The starting design is a helical minibinder of 91 residues that lies against a rhodanese-like domain-containing protein from Mycoplasmatota.

Target sequence: MNEISTYQFFLLYQTKNNIKLIDVRESYEYDQYHIDGSQNIPLQLLLDKHHLFVNSLNHYYLICHNGAKSRIAAIFLANQGISATSIVGGISRWPGRLVKTAKYKSY

Starting binder sequence: MTEREKEVLENLKKIFPNEEDAEIMLEILKFMFGGKKGSTALIIASSMIKARPILFAEIMEDALDDDKRDPEKAKRLKEAVRKIRERLKKQ

Predicted complex (target, then binder):
Amino acid sequence: MNEISTYQFFLLYQTKNNIKLIDVRESYEYDQYHIDGSQNIPLQLLLDKHHLFVNSLNHYYLICHNGAKSRIAAIFLANQGISATSIVGGISRWPGRLVKTAKYKSY
Amino acid sequence: MTEREKEVLENLKKIFPNEEDAEIMLEILKFMFGGKKGSTALIIASSMIKARPILFAEIMEDALDDDKRDPEKAKRLKEAVRKIRERLKKQ
């Protein structure tokens, strides 16, 4: 119930327009590439201050590189009474388009 | 070592009868969850280990493989948790 494969999530994400997707990788990783529409909340920040970002009224999908950190985040949030699903396989298995943070494209 | 870290270590010793494994696990938790500033997160993580120690060892091993902040330390800790996971499976 609290896990979904990357491919199954990709299909879901294509058909729904109100999915709350959290990428728990470090900001420098997120900035290089990420799933469009995802919010970056690095794992340590989420564990320290989750109440600033998430609440019990919503369902959140969690992604990281290979699924390991997002499992930790999902278990943590479940223990706080917050509904979350970990994306098994992570962004490394994402079959769709990835975007860069649209800053000034330096370097 | 802080009082919170001492509390976590004592709880880990109840989970891991090998005292060295408990100490290594505390080091891993501090590396992953920022022991000084993340003392609440550290307590929560230790409770998760208590509930499902083999699963958490697997998750931490995978997370350490993905960690680029300190690759040498991450590699050392990954091998250590792999050995701890194998010992847990054989009890």

A prediction model supplies all the structures and binding outcomes described here, and none has been measured.

The binder meets the target with three helices. Phe33, on its second helix, rests against the target's Leu43, Leu47 and Ile72. From the third helix, Ile44 meets the target's Phe76, and Met48 meets Ile75 and Phe76. The fourth helix sets Ile59 against the target's Arg71 and Ile72, and Asp66 against His65 in a target loop. Each design below edits the binder and is compared with the running best, initially this starting design.

The first design changes aspartate 66 to asparagine on the fourth helix, and is predicted to bind more weakly. Asp66 lies against the target's His65, whereas the asparagine variant has no reliable docked position. The two side chains are nearly the same size, which suggests that the negative charge matters beside the histidine.

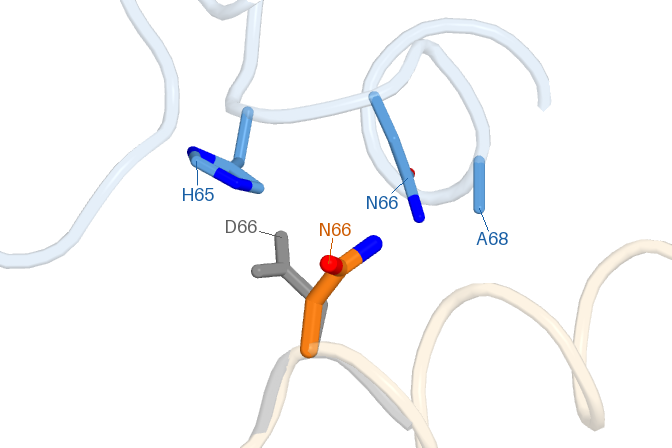
Aspartate 66 to asparagine, overlaid on the earlier pose, with the old side chain in gray, the new one in orange and the target's His65, Asn66 and Ala68 in blue. Only one of the repeated predictions is pictured each time, with dashes for its possible hydrogen bonds; only those that persist from model to model count as bonds in the text.

Changing phenylalanine 33 to glutamine, on the second helix, is predicted to be deleterious. The ring sits among the target's Leu43, Leu47 and Ile72, and with glutamine the binder cannot be placed confidently. A polar amide is probably a poor partner for these aliphatic side chains.

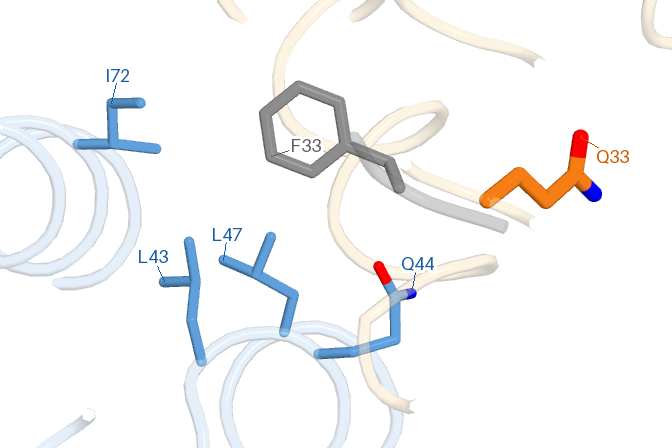
Phenylalanine 33 to glutamine, overlaid on the earlier pose, with the target's Leu43, Gln44, Leu47 and Ile72.

With phenylalanine 33 to alanine, predicted affinity is lower. The ring's packing against the same target patch again gives way to an uncertain arrangement. Alanine is nonpolar but offers only a methyl group, so the site seems to need bulk as well as hydrophobic character.

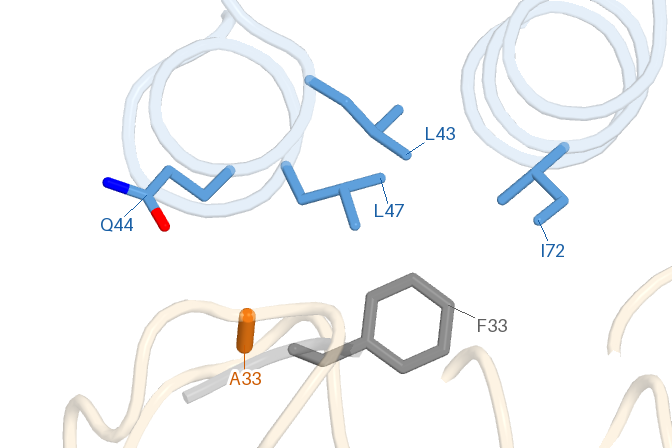
Phenylalanine 33 to alanine, with the target's Leu43, Gln44, Leu47 and Ile72.

Aspartate 67 to arginine, in the loop after the fourth helix, is predicted to be harmful. The aspartate only grazes the target's Lys69, yet its replacement leaves the docking in doubt. Repulsion between arginine and the positively charged lysine is a plausible cause.

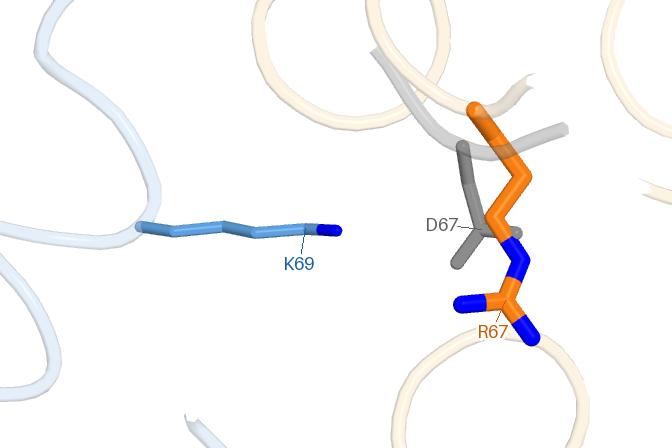
Aspartate 67 to arginine, with the target's Lys69.

When the edit is aspartate 66 to phenylalanine, the modelled interface deteriorates. In place of the aspartate's contact with the target's His65, there is no dependable complex to inspect. An aromatic ring can stack on histidine, but here it apparently cannot stand in for a small acidic group.

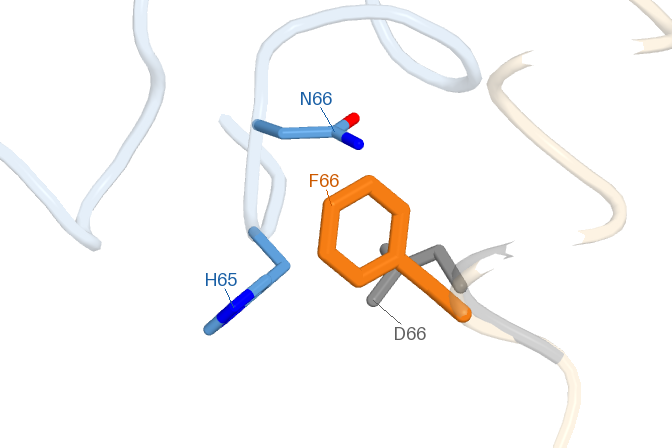
Aspartate 66 to phenylalanine, overlaid on the earlier pose, with the target's His65 and Asn66.

A design carrying aspartate 66 to serine is predicted to bind more weakly. Serine is small and can form hydrogen bonds, but the binder has no well-defined placement with it. As with asparagine, polarity without charge seems insufficient next to the target's His65.

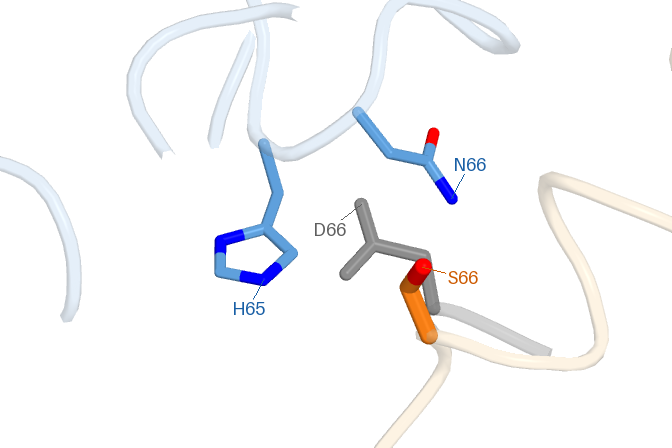
Aspartate 66 to serine, overlaid on the earlier pose, with the target's His65 and Asn66.

Proline 17 to lysine, in a binder loop, is predicted to be neutral. Neither residue makes lasting contact with the target, which may explain why so different a side chain is tolerated. Elsewhere, the binder's Asp66 gains a hydrogen bond to the backbone of the target's His65, without an evident benefit. The starting design remains the running best.

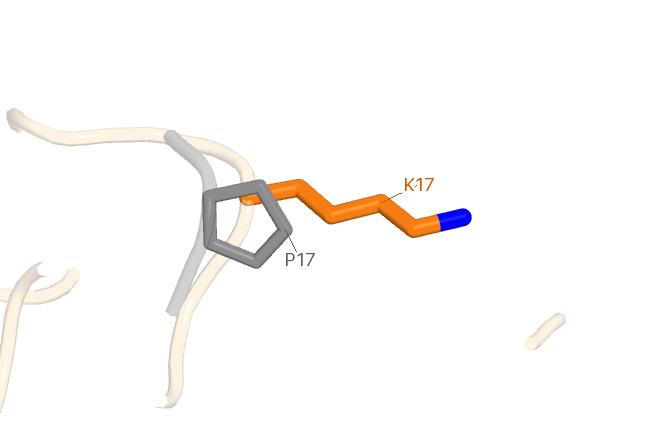
Proline 17 to lysine, with the old binder overlaid on the new pose and no target residue near enough to draw.

With aspartate 67 to glutamate, predicted affinity is much higher. This loop residue brushes the target's Lys69 both before and after, and the new contacts appear elsewhere. The binder's Lys36 settles against the target's Gln44, while its Ser39 and the backbone of its Thr40 form hydrogen bonds to the target's Asp48. Glutamate keeps the charge that arginine reversed and reaches one methylene further, which may let the binder seat better, although the local contact does not explain so large a gain. This design becomes the running best.

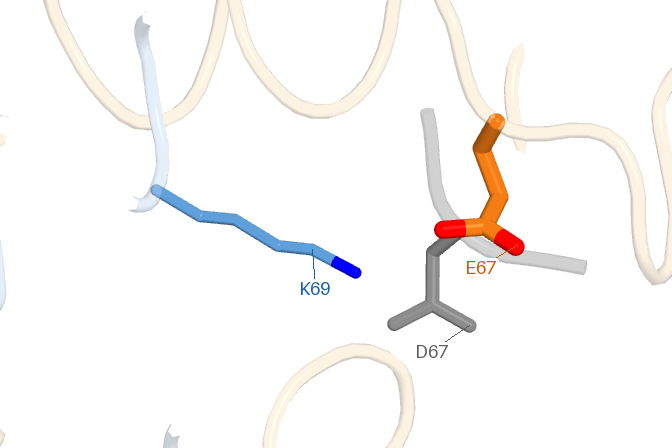
Aspartate 67 to glutamate, with the target's Lys69.

Methionine 32 to phenylalanine, on the second helix, is predicted to be beneficial. The methionine only skims the target's Ile72, whereas the ring packs against Lys69, and the binder's Met60 now meets Ile72. Lysine has a long hydrocarbon stem below its charged tip, and a flat ring probably covers it well. The edit is carried forward alongside Glu67.

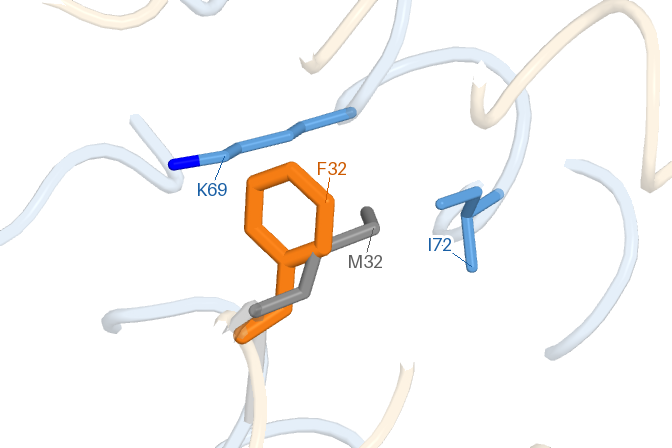
Methionine 32 to phenylalanine, with the target's Lys69 and Ile72.

The design with methionine 60 to leucine, on the fourth helix, is predicted to bind more tightly. Met60 packs on the target's Ile72, but leucine scarcely reaches it, so the contacts do not account for the gain. One possibility is that the less flexible leucine fits better among the binder's own side chains. Leu60 joins Phe32 and Glu67 in the running best.

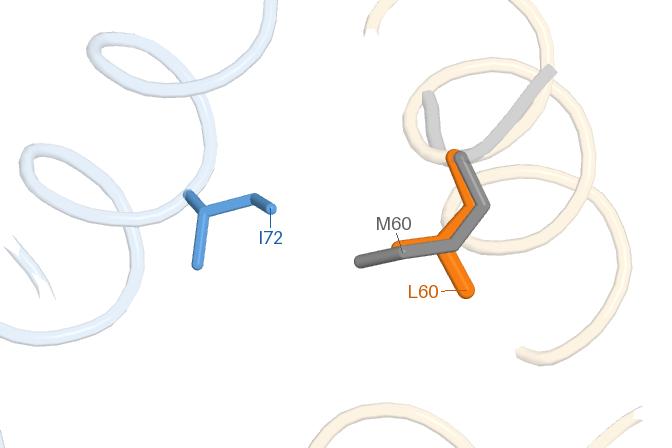
Methionine 60 to leucine, with the target's Ile72.

Glutamate 58 to glutamine, also on the fourth helix, leaves predicted affinity about the same. The glutamate makes only glancing contact with the target's Arg71, and the glutamine has no persistent contact at all. The opposite charges seem to contribute little at this loose approach, and the edit is not kept.

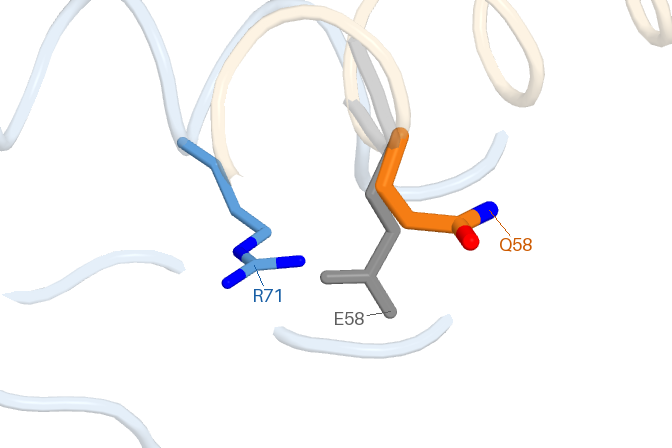
Glutamate 58 to glutamine, with the target's Arg71.

The reversal of phenylalanine 32 to methionine is predicted to be deleterious. The ring's packing on the target's Lys69 dwindles to a slight touch. The preference for phenylalanine therefore holds with Leu60 present, which supports the idea that a broad, rigid face suits the lysine.

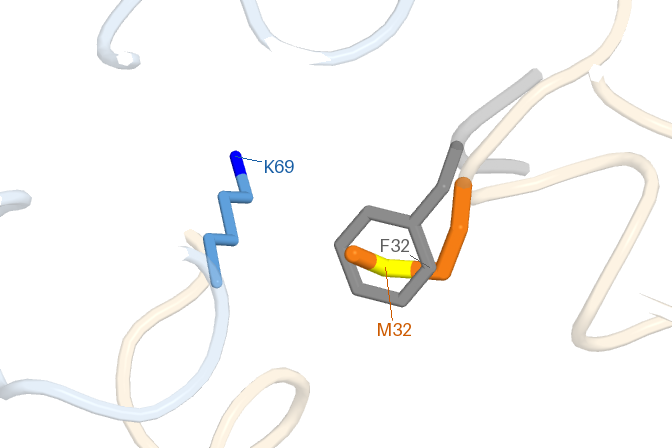
Phenylalanine 32 to methionine, with the target's Lys69.

For leucine 60 to phenylalanine, the modelled interface is about as good as before. The larger side chain packs on the target's Ile72, which leucine hardly touches, but the binder's Met48 loses its packing on Ile72 and Ile75. The gain and loss may cancel. As with methionine, closer contact from position 60 brings no advantage, and leucine stays.

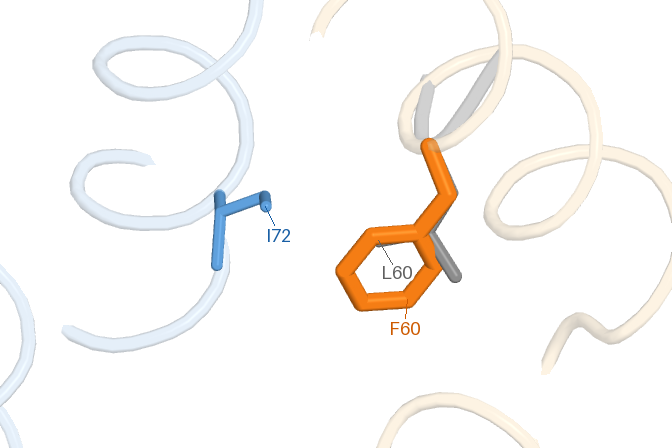
Leucine 60 to phenylalanine, with the target's Ile72.

Aspartate 66 to leucine is predicted to be very harmful. In the running best, Asp66 forms a hydrogen bond to the target's His65 and packs against both His65 and Asn66 of that loop. With leucine, no trustworthy bound arrangement emerges. Leucine branches much as aspartate does, but has neither the charge nor the hydrogen-bonding oxygens that this polar site appears to need.

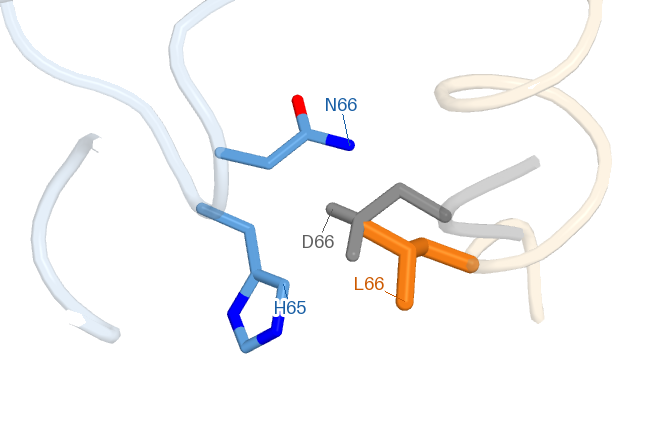
Aspartate 66 to leucine, with the target's His65 and Asn66.

After leucine 55 to lysine, on the fourth helix, predicted affinity is lower. The leucine lightly touches the target's Arg71 and Ile75, and the lysine keeps only the faint contact with Ile75. A positive charge near an arginine and a nonpolar surface is probably unfavorable, even at the rim of the interface.

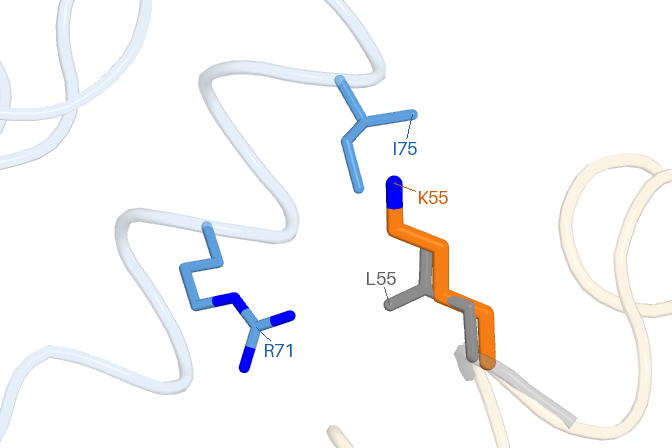
Leucine 55 to lysine, with the target's Arg71 and Ile75.

The edit of aspartate 66 to glutamate is predicted to weaken binding. Glutamate still packs on the target's Asn66, but loses both the hydrogen bond and the packing with His65. The retained charge may be what keeps the binder docked, while the longer chain probably misplaces the carboxylate. The same lengthening is thus predicted to help at position 67 and to harm one residue earlier.

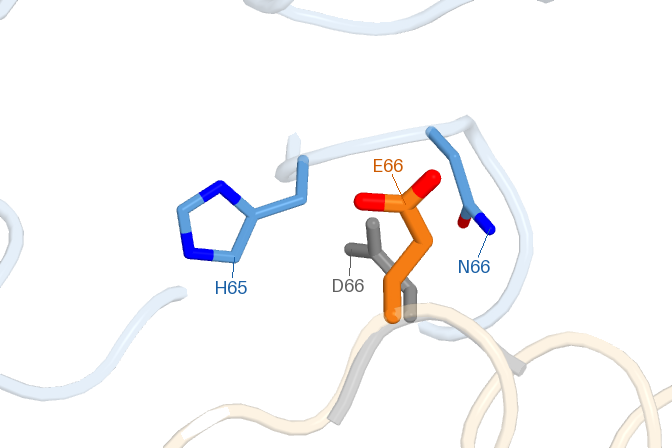
Aspartate 66 to glutamate, with the target's His65 and Asn66.

With aspartate 66 to glutamine, the binder is predicted to bind far more weakly. The aspartate's hold on the target's His65 and Asn66 gives way to a complex that cannot be modelled with confidence. Glutamine has the length of glutamate without its charge and fares worse, which suggests that both properties count here.

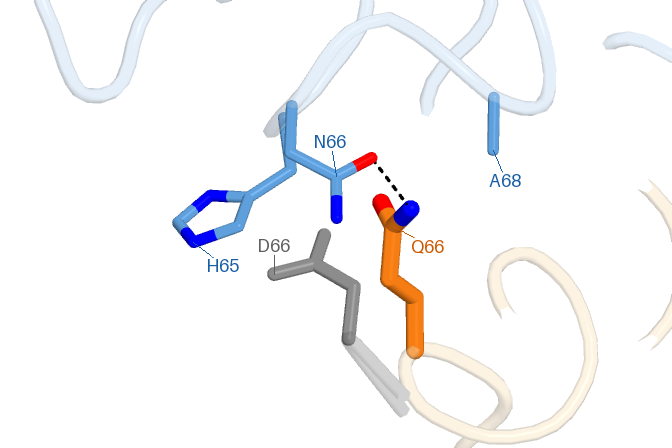
Aspartate 66 to glutamine, with the target's His65, Asn66 and Ala68.

Isoleucine 59 to tyrosine, on the fourth helix, is predicted to be strongly deleterious. The isoleucine nestles against the target's Ala68, Arg71 and Ile72, whereas tyrosine lies on Arg71 and Ile75, and the whole binder shifts. Its Phe32 leaves the target's Lys69 for Leu43. Its Phe33 gives up Leu43 and a backbone hydrogen bond to Gln44 and, along with the binder's Ala41, comes to rest on the target's Phe76. The ring is probably too large for the space that isoleucine fills, and the replacement contacts do not compensate.

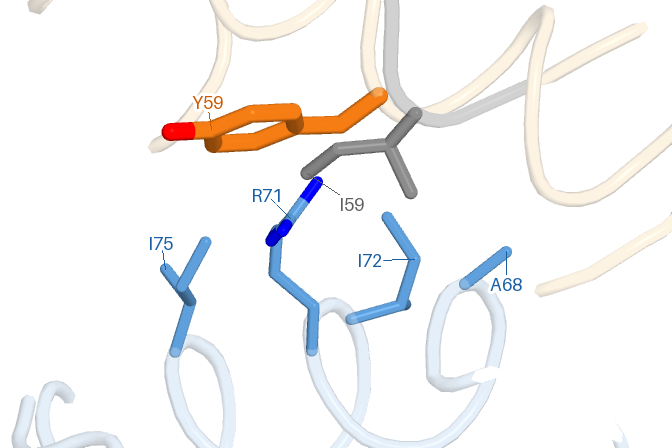
Isoleucine 59 to tyrosine, with the target's Ala68, Arg71, Ile72 and Ile75.

The best design overall combines aspartate 67 to glutamate, methionine 32 to phenylalanine and methionine 60 to leucine. It is predicted to bind far more tightly than the starting design, and its interface is modelled with confidence.

Final binder sequence: MTEREKEVLENLKKIFPNEEDAEIMLEILKFFFGGKKGSTALIIASSMIKARPILFAEILEDALDDEKRDPEKAKRLKEAVRKIRERLKKQ

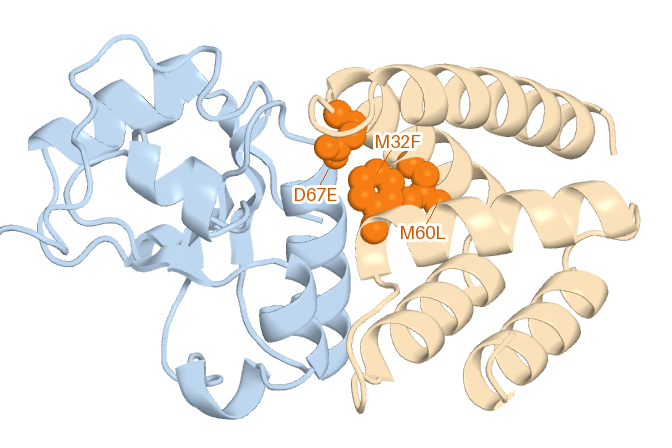
The whole final complex, with the target in pale blue, the binder in pale orange and the side chains that differ from the start as orange spheres.

The predictions favor a binder that covers the target's hydrophobic patch with closely fitted nonpolar side chains. Binder position 33 suits a large ring against the target's Leu43, Gln44 and Leu47, and position 59 a compact, branched residue against Ala68, Arg71 and Ile72. A ring at position 32 is preferred over methionine beside the target's Lys69, while leucine serves at position 60 with little direct contact. The binder's Ala41, Ile44, Met48 and Phe56 together complete the cover over the target's Leu47, Ile72, Ile75 and Phe76, although no edit tests them.

Around this patch, the predictions favor precisely placed polar groups. Aspartate at binder position 66, against the target's His65 and Asn66, outperforms every substitute tried, and glutamate is preferred at position 67 near the target's Lys69. Untested hydrogen bonds also join the binder's Ser39, Thr40 and Ala41 to the target's Asp48, its Asp62 backbone to the target's Asn66, and its Arg69 to the target's Tyr28. Binder positions 17 and 58 tolerate the edits tried. The changes to avoid, on these predictions, are a small or polar residue at 33, a bulky ring at 59, a positive charge at 55 or 67, and a longer or uncharged side chain at 66.